# Side-chain swaps in a nanobody against a Hirschia response regulator receiver protein

The target, a response regulator receiver protein from Hirschia: MRVTNLNAVDVLIYSRHKNLVHLEKTALHSFGVKRIESVGELQNLKEAVRHNYRDIIIINHAPGLPIAPLVEAVRSETHASNPYGAVLLMTATPSQRVVREAVQAGVDGVMALPFTGNDLWRQIVNLVNQNRAFVRTENYFGPCRRRLQNIKYNGAERRDDAA

The starting nanobody, numbered sequentially along its chain: QVQLVESGGGSVQPGESLRLSCQASGRTFSSYIMAWYRQAPGKQRELVARIAGDGLADYGDSAWGRFTISRDNTRNTVYLQMTSLNVEDTAVYYCNGLSFTIGADLTISNYWGRGTQVTVSS

Predicted structure:
């Protein structure tokens, strides 16, 4: 199924930076996304995923921000309304370390700033339409991390085949 | 400044086909997400189809299976091939071009054509 109704998609933004949130909301509104909320603290993130069914969770990365606790809050089967929500990390510093941390935490995708409307559109369509296999272990619940290349891979890798 | 000019509209009978074209001015056509919207009398404007610069397309519910969007980046043109038309497809069809980059600031361009009338009647 192709994505055809973005006004029904619920987007939650976690960000410590209000200006970037404003830019992201304006861009998402231009695609027709009407349901956008933002939070800036972990406790507010937990409440936001509990009370509403979130289709996409955008995390605005910042240096020193631990990614795993945020993703764990989204993946909480006991507290989140949709623990299968698509998690997208936005970062100005897409180093090998940041990408590895994001993959280990179980994000569904990573986008480097700056990005274009074509880049964002492709990510949204892929996240909404793809059949994401989830894995449950003693210490992990989230998408199969093999899709983002094996964790044994030593280089940073993004799949951006259209430019 | 980008200008969008639609063509190919007209009157047809149910079951017939039409091909709409939208010619865009400008040098960065491939950076635009191109779309067709339509508005019937008394209804809200609705998305018909959308196509990214690399050709990834999606469709509104009313168009799925019957309409095909395509683009030619070398000619700055987007097309809508409409088949199996019915009376409910009667509307003004609008071409739309959207481009943005988000980083330190948002750069956004959002352009609309004047529309082309499609009328389906027996």
């Amino acid at each position: 199924m192709r994505v055809t109704n973005l006004n029904a998609v619920d987007v939650l933004i976690y960000s410590r930076h209000k200006n970037l949130v404003h830019l992201e909301k304006t861009a998402l509104h231009s695609f027709g996304v009407k349901r956008i909320e933002s939070v800036g603290e972990l406790q507010n993130l937990k409440e936001a995923v509990r009370h509403n069914y979130r289709d996409i969770i955008i995390i605005n990365h910042a240096p020193g921000l631990p990614i795993a606790p945020l993703v764990e809050a989204v993946r909480s089967e006991t507290h989140a309304s949709n623990p299968y929500g698509a998690v997208l990390l936005m970062t100005a510093t897409p180093s090998q370390r940041v990408v590895r941390e994001a993959v280990q935490a179980g994000v569904d995708g990573v986008m480097a700033l700056p990005f274009t409307g074509n880049d964002l559109w492709r990510q949204i369509v892929n996240l909404v339409n793809q059949n994401r296999a989830f894995v449950r272990t003693e210490n992990y619940f989230g998408p199969c991390r093999r899709r983002l290349q094996n964790i044994k891979y030593n280089g940073a890798e993004r799949r951006d085949d259209a430019a | 400044q980008v200008q969008l000019v639609e063509s190919g509209g007209g009157s047809v009978q149910p079951g017939e086909s039409l091909r709409l074209s939208c010619q865009a001015s400008g040098r960065t056509f491939s950076s635009y997400i191109m779309a067709w919207y339509r508005q019937a009398p008394g209804k809200q404007r609705e998305l018909v189809a959308r196509i990214a610069g690399d050709g990834l397309a999606d469709y509104g519910d009313s168009a799925w299976g019957r309409f095909t969007i395509s683009r030619d980046n070398t000619r700055n043109t987007v097309y809508l091939q409409m088949t199996s038309l019915n009376v409910e497809d009667t509307a003004v069809y609008y071409c739309n071009g959207l481009s943005f980059t988000i980083g330190a600031d948002l750069t956004i361009s959002n352009y609309w054509g004047r529309g082309t009338q499609v009328t389906v009647s027996s």

The structures and binding effects described here, however plausible, were computed and not measured.

## Trial 1: G53R and Y59F

With G53R and Y59F together in the binder's CDR2, predicted affinity fell sharply, and the starting design remained the incumbent, the best so far. The backbone of Gly53 had hydrogen-bonded to target Asn118, while Tyr59 had only grazed target Val3 and Thr4. The variant could not be placed reliably on the target. A long, positive arginine may have fitted poorly near Asn118, but neither swap was tested alone.

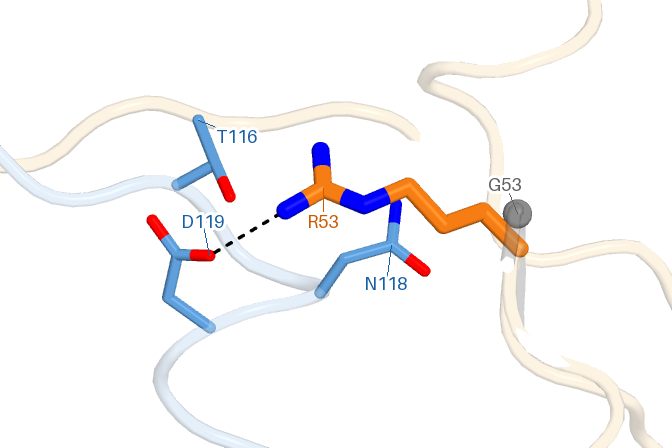
G53R near target Thr116, Asn118 and Asp119, with the old side chain in gray, the new one in orange and target residues in blue. These views use one predicted model apiece and draw its polar contacts as dashes; the text goes by what most predictions agree on, which may be fewer bonds.

## Trial 2: G53N

The CDR2 swap G53N left predicted affinity essentially unchanged and was not kept. Asn53 preserved the backbone hydrogen bond to target Asn118, packed against that residue and added a hydrogen bond to target Arg122. Meanwhile, binder Ser30 lost its backbone hydrogen bond to Asn118. The position could evidently hold more than glycine, but the gains and the loss may have cancelled.

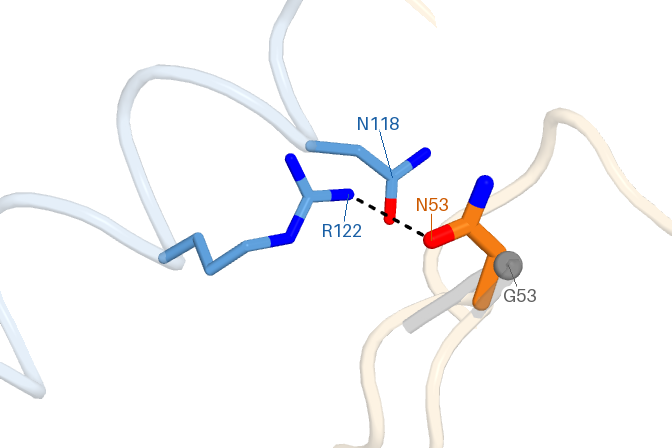
G53N beside target Asn118 and Arg122.

## Trial 3: Y32I

Y32I, in CDR1, was predicted to diminish binding greatly. Tyr32 had made only glancing contact with target Asn118, so its contacts did not explain why the variant lacked a dependable binding mode. Perhaps the aromatic ring supported the loop in a way that a branched isoleucine could not.

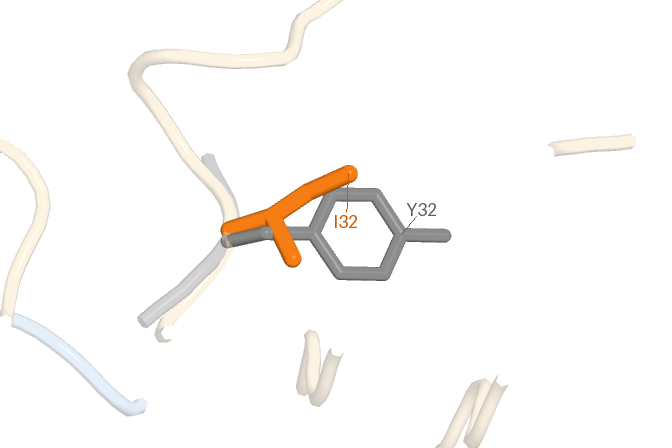
Y32I, with no target residue near enough to be drawn.

## Trial 4: F100S

Predicted affinity fell steeply with F100S in CDR3. Phe100 had nestled against target Ala27, Phe31, Thr116, Gly117 and Leu120, and its backbone had hydrogen-bonded to that of Gly117. With serine, no convincing complex emerged. Serine could in principle make the same backbone bond, so the likelier loss was the large ring that covered this mostly nonpolar patch.

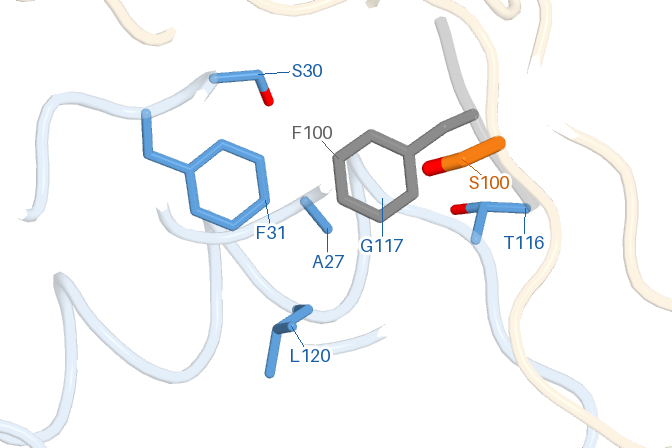
F100S among target Ala27, Phe31, Thr116, Gly117 and Leu120.

## Trial 5: R50L

The swap R50L in CDR2 was predicted to diminish binding severely. Arg50 had lain against target Trp121, whereas the leucine variant had no well-defined position on the target. Arginine can rest its flat, charged tip on an aromatic ring. Leucine, although hydrophobic, probably lacked the reach or the charge to replace it.

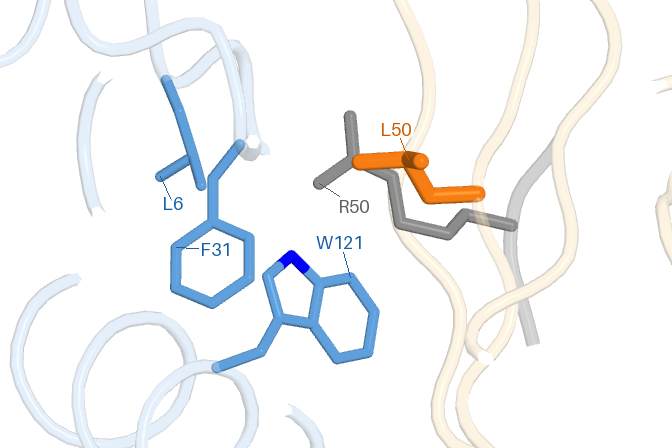
R50L with target Leu6, Phe31 and Trp121.

## Trial 6: L56H

When L56H was introduced into CDR2, predicted affinity fell far below the incumbent's. Leu56 had packed against target Trp121, Arg122 and Val125, and the histidine variant yielded no trustworthy arrangement. A rigid, polar ring may have been a poor match for the largely nonpolar surface offered by that tryptophan and valine.

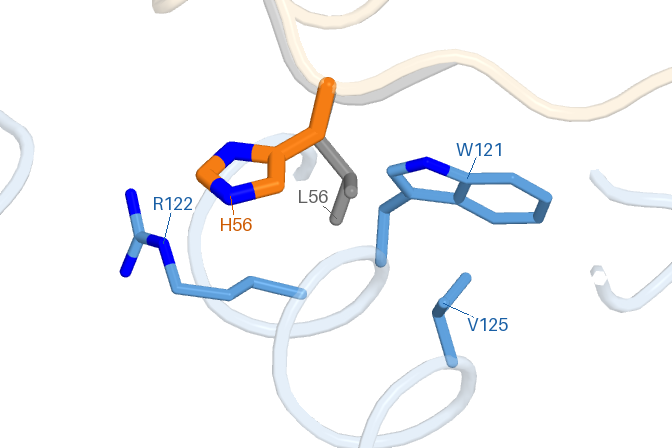
L56H overlaid on the incumbent's pose, near target Trp121, Arg122 and Val125.

## Trial 7: I33P

I33P in CDR1 brought a large fall in predicted affinity. Ile33 had rested on target Phe31 and Gly117, both also contacted by binder Phe100. With proline, the binder's placement became uncertain. Proline restricts the backbone and lacks an amide hydrogen, so it may have distorted the chain as well as removing isoleucine's packing.

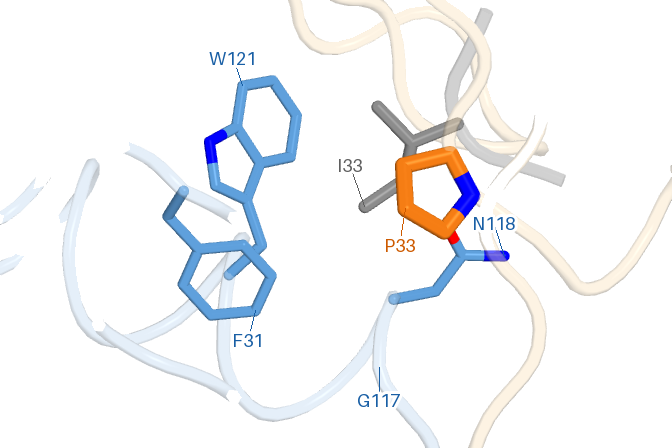
I33P facing target Phe31, Gly117, Asn118 and Trp121.

## Trial 8: I33H

At the same position, I33H was predicted to diminish binding heavily. Isoleucine's contacts with target Phe31 and Gly117 again gave way to an unreliable model. Because histidine lacks proline's backbone constraints, the two trials together suggested that the aliphatic side chain itself mattered.

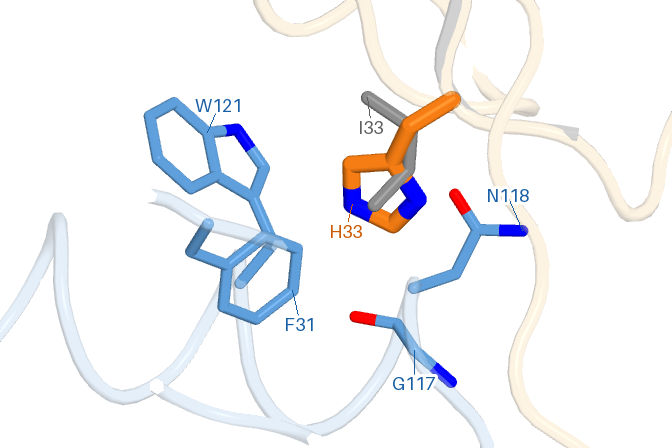
I33H superimposed on the incumbent's pose, with target Phe31, Gly117, Asn118 and Trp121.

## Trial 9: S30D and T101V

Pairing S30D in CDR1 with T101V in CDR3 made predicted affinity fall markedly. Binder Ser30 had formed a backbone hydrogen bond to target Asn118, and Thr101 had brushed target Pro114, Phe115 and Thr116. No new contacts could be assigned with confidence. Aspartate added a charge, while valine removed a hydroxyl between binder Phe100 and Ile102, and either could have been responsible.

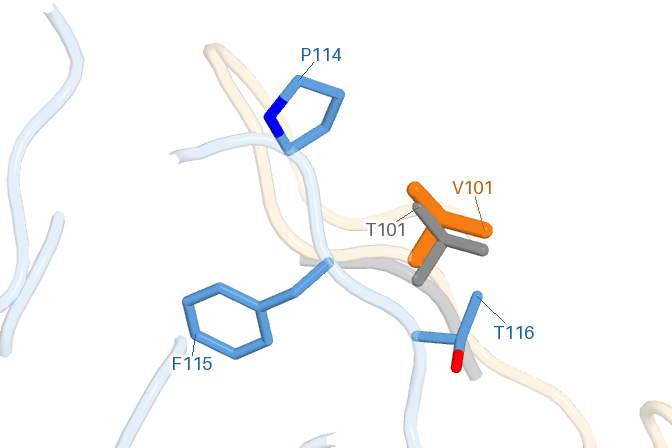
T101V alongside target Pro114, Phe115 and Thr116.

## Trial 10: A57W

The CDR2 swap A57W was predicted to diminish binding by a wide margin. Ala57 had scarcely reached target Arg2, and the tryptophan variant found no credible seat on the target. With so little contact to lose, the likelier problem was added bulk, which may have crowded the interface or bent the loop.

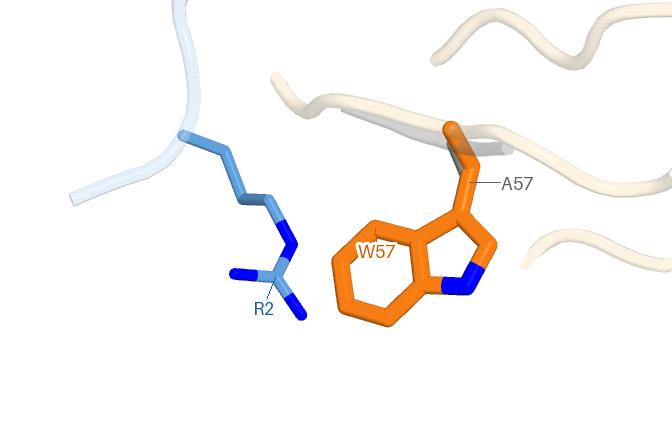
A57W laid over the incumbent's pose, near target Arg2.

## Trial 11: D54L

Predicted affinity fell a long way with D54L in CDR2. Asp54 had only skimmed target Arg122, yet the leucine variant could not be positioned with any certainty. Opposite charges attract even without close packing, so the aspartate may have contributed more than its light contact implied. It might also have stabilized the loop's turn.

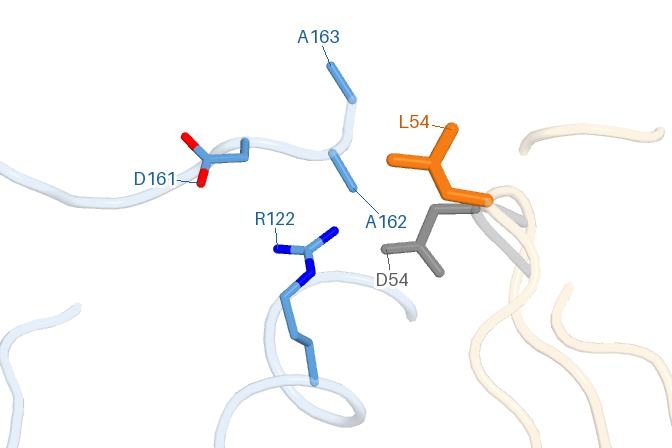
D54L set onto the incumbent's pose, with target Arg122, Asp161, Ala162 and Ala163.

## Trial 12: R50V

R50V in CDR2 was predicted to diminish binding drastically, and the starting design was still the incumbent. Where arginine had packed against target Trp121, valine gave no dependable complex. As with leucine, a shorter, uncharged side chain apparently could not do arginine's job.

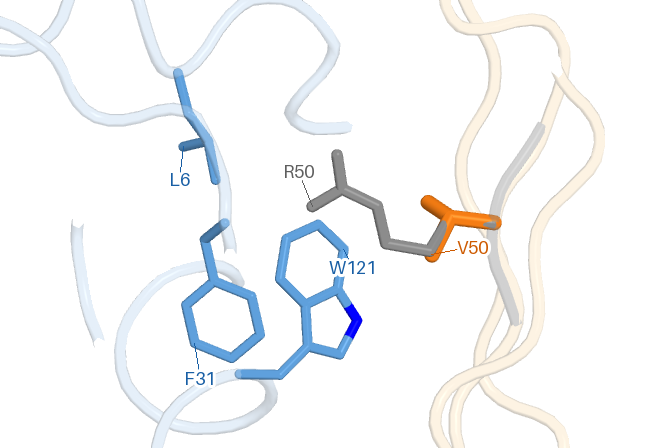
R50V overlaid on the incumbent's pose, beside target Leu6, Phe31 and Trp121.

## Trial 13: D58L

With D58L in CDR2, predicted affinity rose, and the variant became the incumbent. Asp58 had packed against target Val3 and Trp121. Leu58 kept both contacts and also reached target Thr4 and Val125. A carboxylate is costly to shield from water against nonpolar groups, so leucine probably suited this surface better while covering more of it.

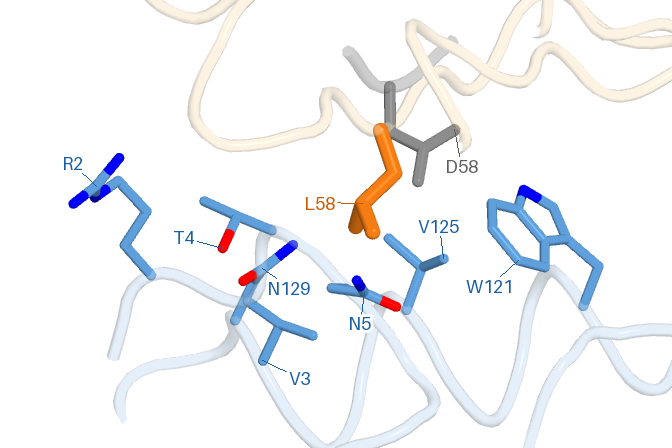
D58L amid target Val3, Thr4, Trp121 and Val125.

## Trial 14: L56T

Added to D58L, the CDR2 swap L56T was predicted to boost binding and was carried forward. Before the swap, Leu56 had made a backbone hydrogen bond to target Trp121 and leaned on target Arg122 and Val125. Thr56 retained the bond and the Val125 contact but packed against Trp121 in place of Arg122. Binder Leu58 also lost its contact with target Thr4.

Threonine and histidine are both polar, so polarity alone could not explain the earlier L56H result. The compact, branched shape of threonine may simply have fitted this stretch of helix better, although histidine had been tried before Leu58 was present.

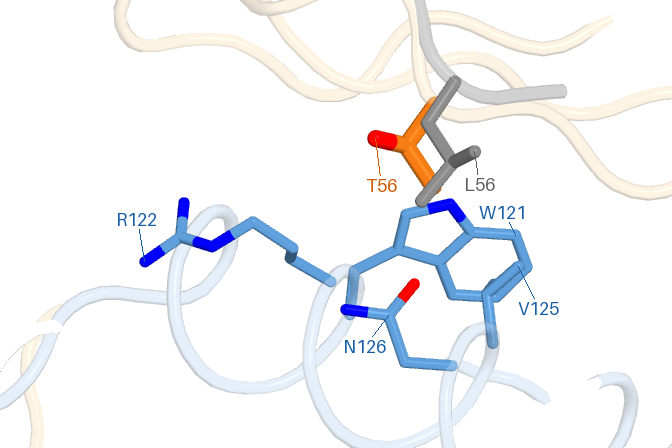
L56T next to target Trp121, Arg122, Val125 and Asn126.

## Trial 15: I102W

I102W in CDR3 made predicted affinity fall sharply and was discarded. Ile102 had sat against target Leu23 and Phe115, sharing a backbone-to-backbone hydrogen bond with the latter. Trp102 made no consistent contact, the binder shifted on the target, and binder Phe100 lost its packing against target Thr116. The indole ring was probably too large for the space that isoleucine had occupied.

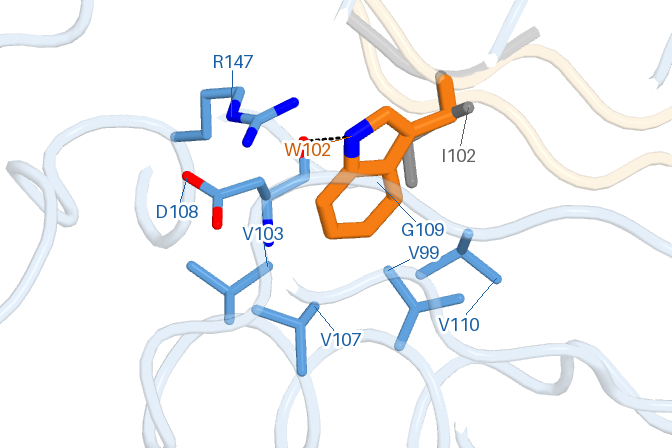
I102W with the old binder laid onto the new pose, near target Val99, Val103, Val107, Val110 and Arg147.

## Trial 16: F100N and I102N

Together, the CDR3 swaps F100N and I102N were predicted to diminish binding greatly, so the incumbent stood. Phe100 had covered the patch around target Phe31 and Leu120, while Ile102 had met target Leu23 and Phe115, and both had hydrogen-bonded to the target's backbone. The variant had no reliable binding mode. Small polar amides presumably could not replace the hydrophobic packing, in line with F100S, though the separate cost of I102N remained unknown.

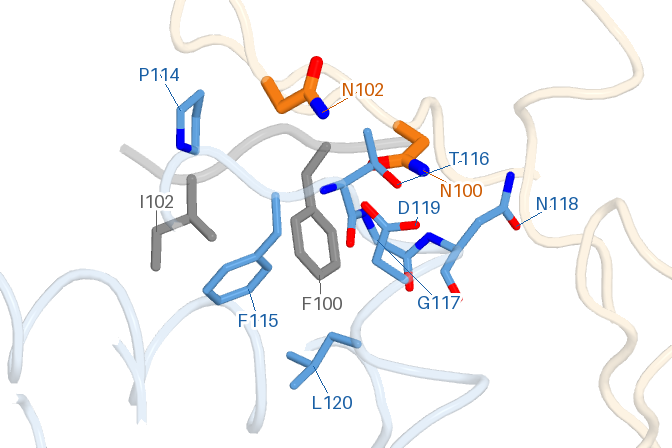
F100N and I102N superimposed on the incumbent's pose, along target Pro114 through Leu120.

## Trial 17: A57T and D105S

Combining A57T in CDR2 with D105S in CDR3 made predicted affinity rise, and both swaps entered the incumbent. Thr57 only grazed target Trp121 and Val125, as Ala57 had in the preceding design. Ser105, like Asp105, lightly touched target Leu23. The contacts therefore did not explain the gain. A change in loop preference or the removal of a charge near a leucine might have helped, but neither swap could be credited alone.

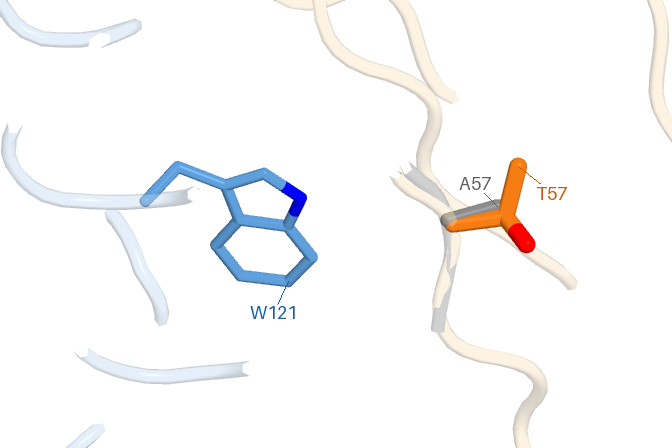
A57T beside target Trp121.

## The resulting design

The best design overall carried L56T, A57T, D58L and D105S, which together were predicted to boost binding greatly over the start.

Its sequence: QVQLVESGGGSVQPGESLRLSCQASGRTFSSYIMAWYRQAPGKQRELVARIAGDGTTLYGDSAWGRFTISRDNTRNTVYLQMTSLNVEDTAVYYCNGLSFTIGASLTISNYWGRGTQVTVSS

In its confidently modelled interface, binder Arg50 packed against target Phe31 and Trp121 and hydrogen-bonded to the backbone of Phe31. Binder Asp54 formed a salt bridge with target Arg122, and Leu58 now lay against target Leu6 and Trp121. From the nanobody framework, Asp61 hydrogen-bonded to target Thr4 and Trp64 rested on target Arg2.

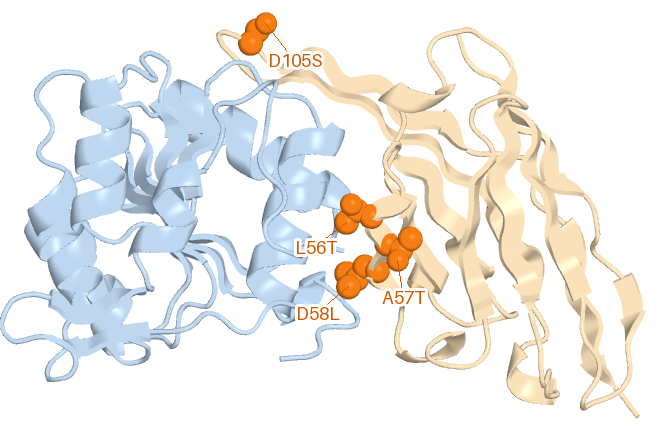
The whole final complex, with the target in pale blue, the binder in pale orange and side chains that differ from the start as orange spheres.

## What the predictions favored against this target

The predictions favored well-fitted hydrophobic side chains over target Leu23, Ala27, Phe31, Phe115 and Leu120. On the binder, this meant an aromatic ring at position 100 and branched aliphatic residues at 33 and 102, with the untested Leu98 and Leu106 packing nearby. Binder positions 100 and 102 also hydrogen-bonded to the target's backbone, while the backbones of positions 30, 31 and 53 engaged target Asn118.

Around target Trp121, the favored binder residues were a long, positive arginine at 50, a compact threonine at 56 and a nonpolar leucine at 58, with an aspartate at 54 facing target Arg122. Thr57 and Ser105 were supported only as a pair.

The predictions argued against small polar residues at binder position 100, shorter aliphatic residues at 50, proline or histidine at 33, histidine at 56, and tryptophan at 57 or 102. They also favored keeping binder Tyr32 and Asp54, whose faint initial contacts had not made them safe to replace.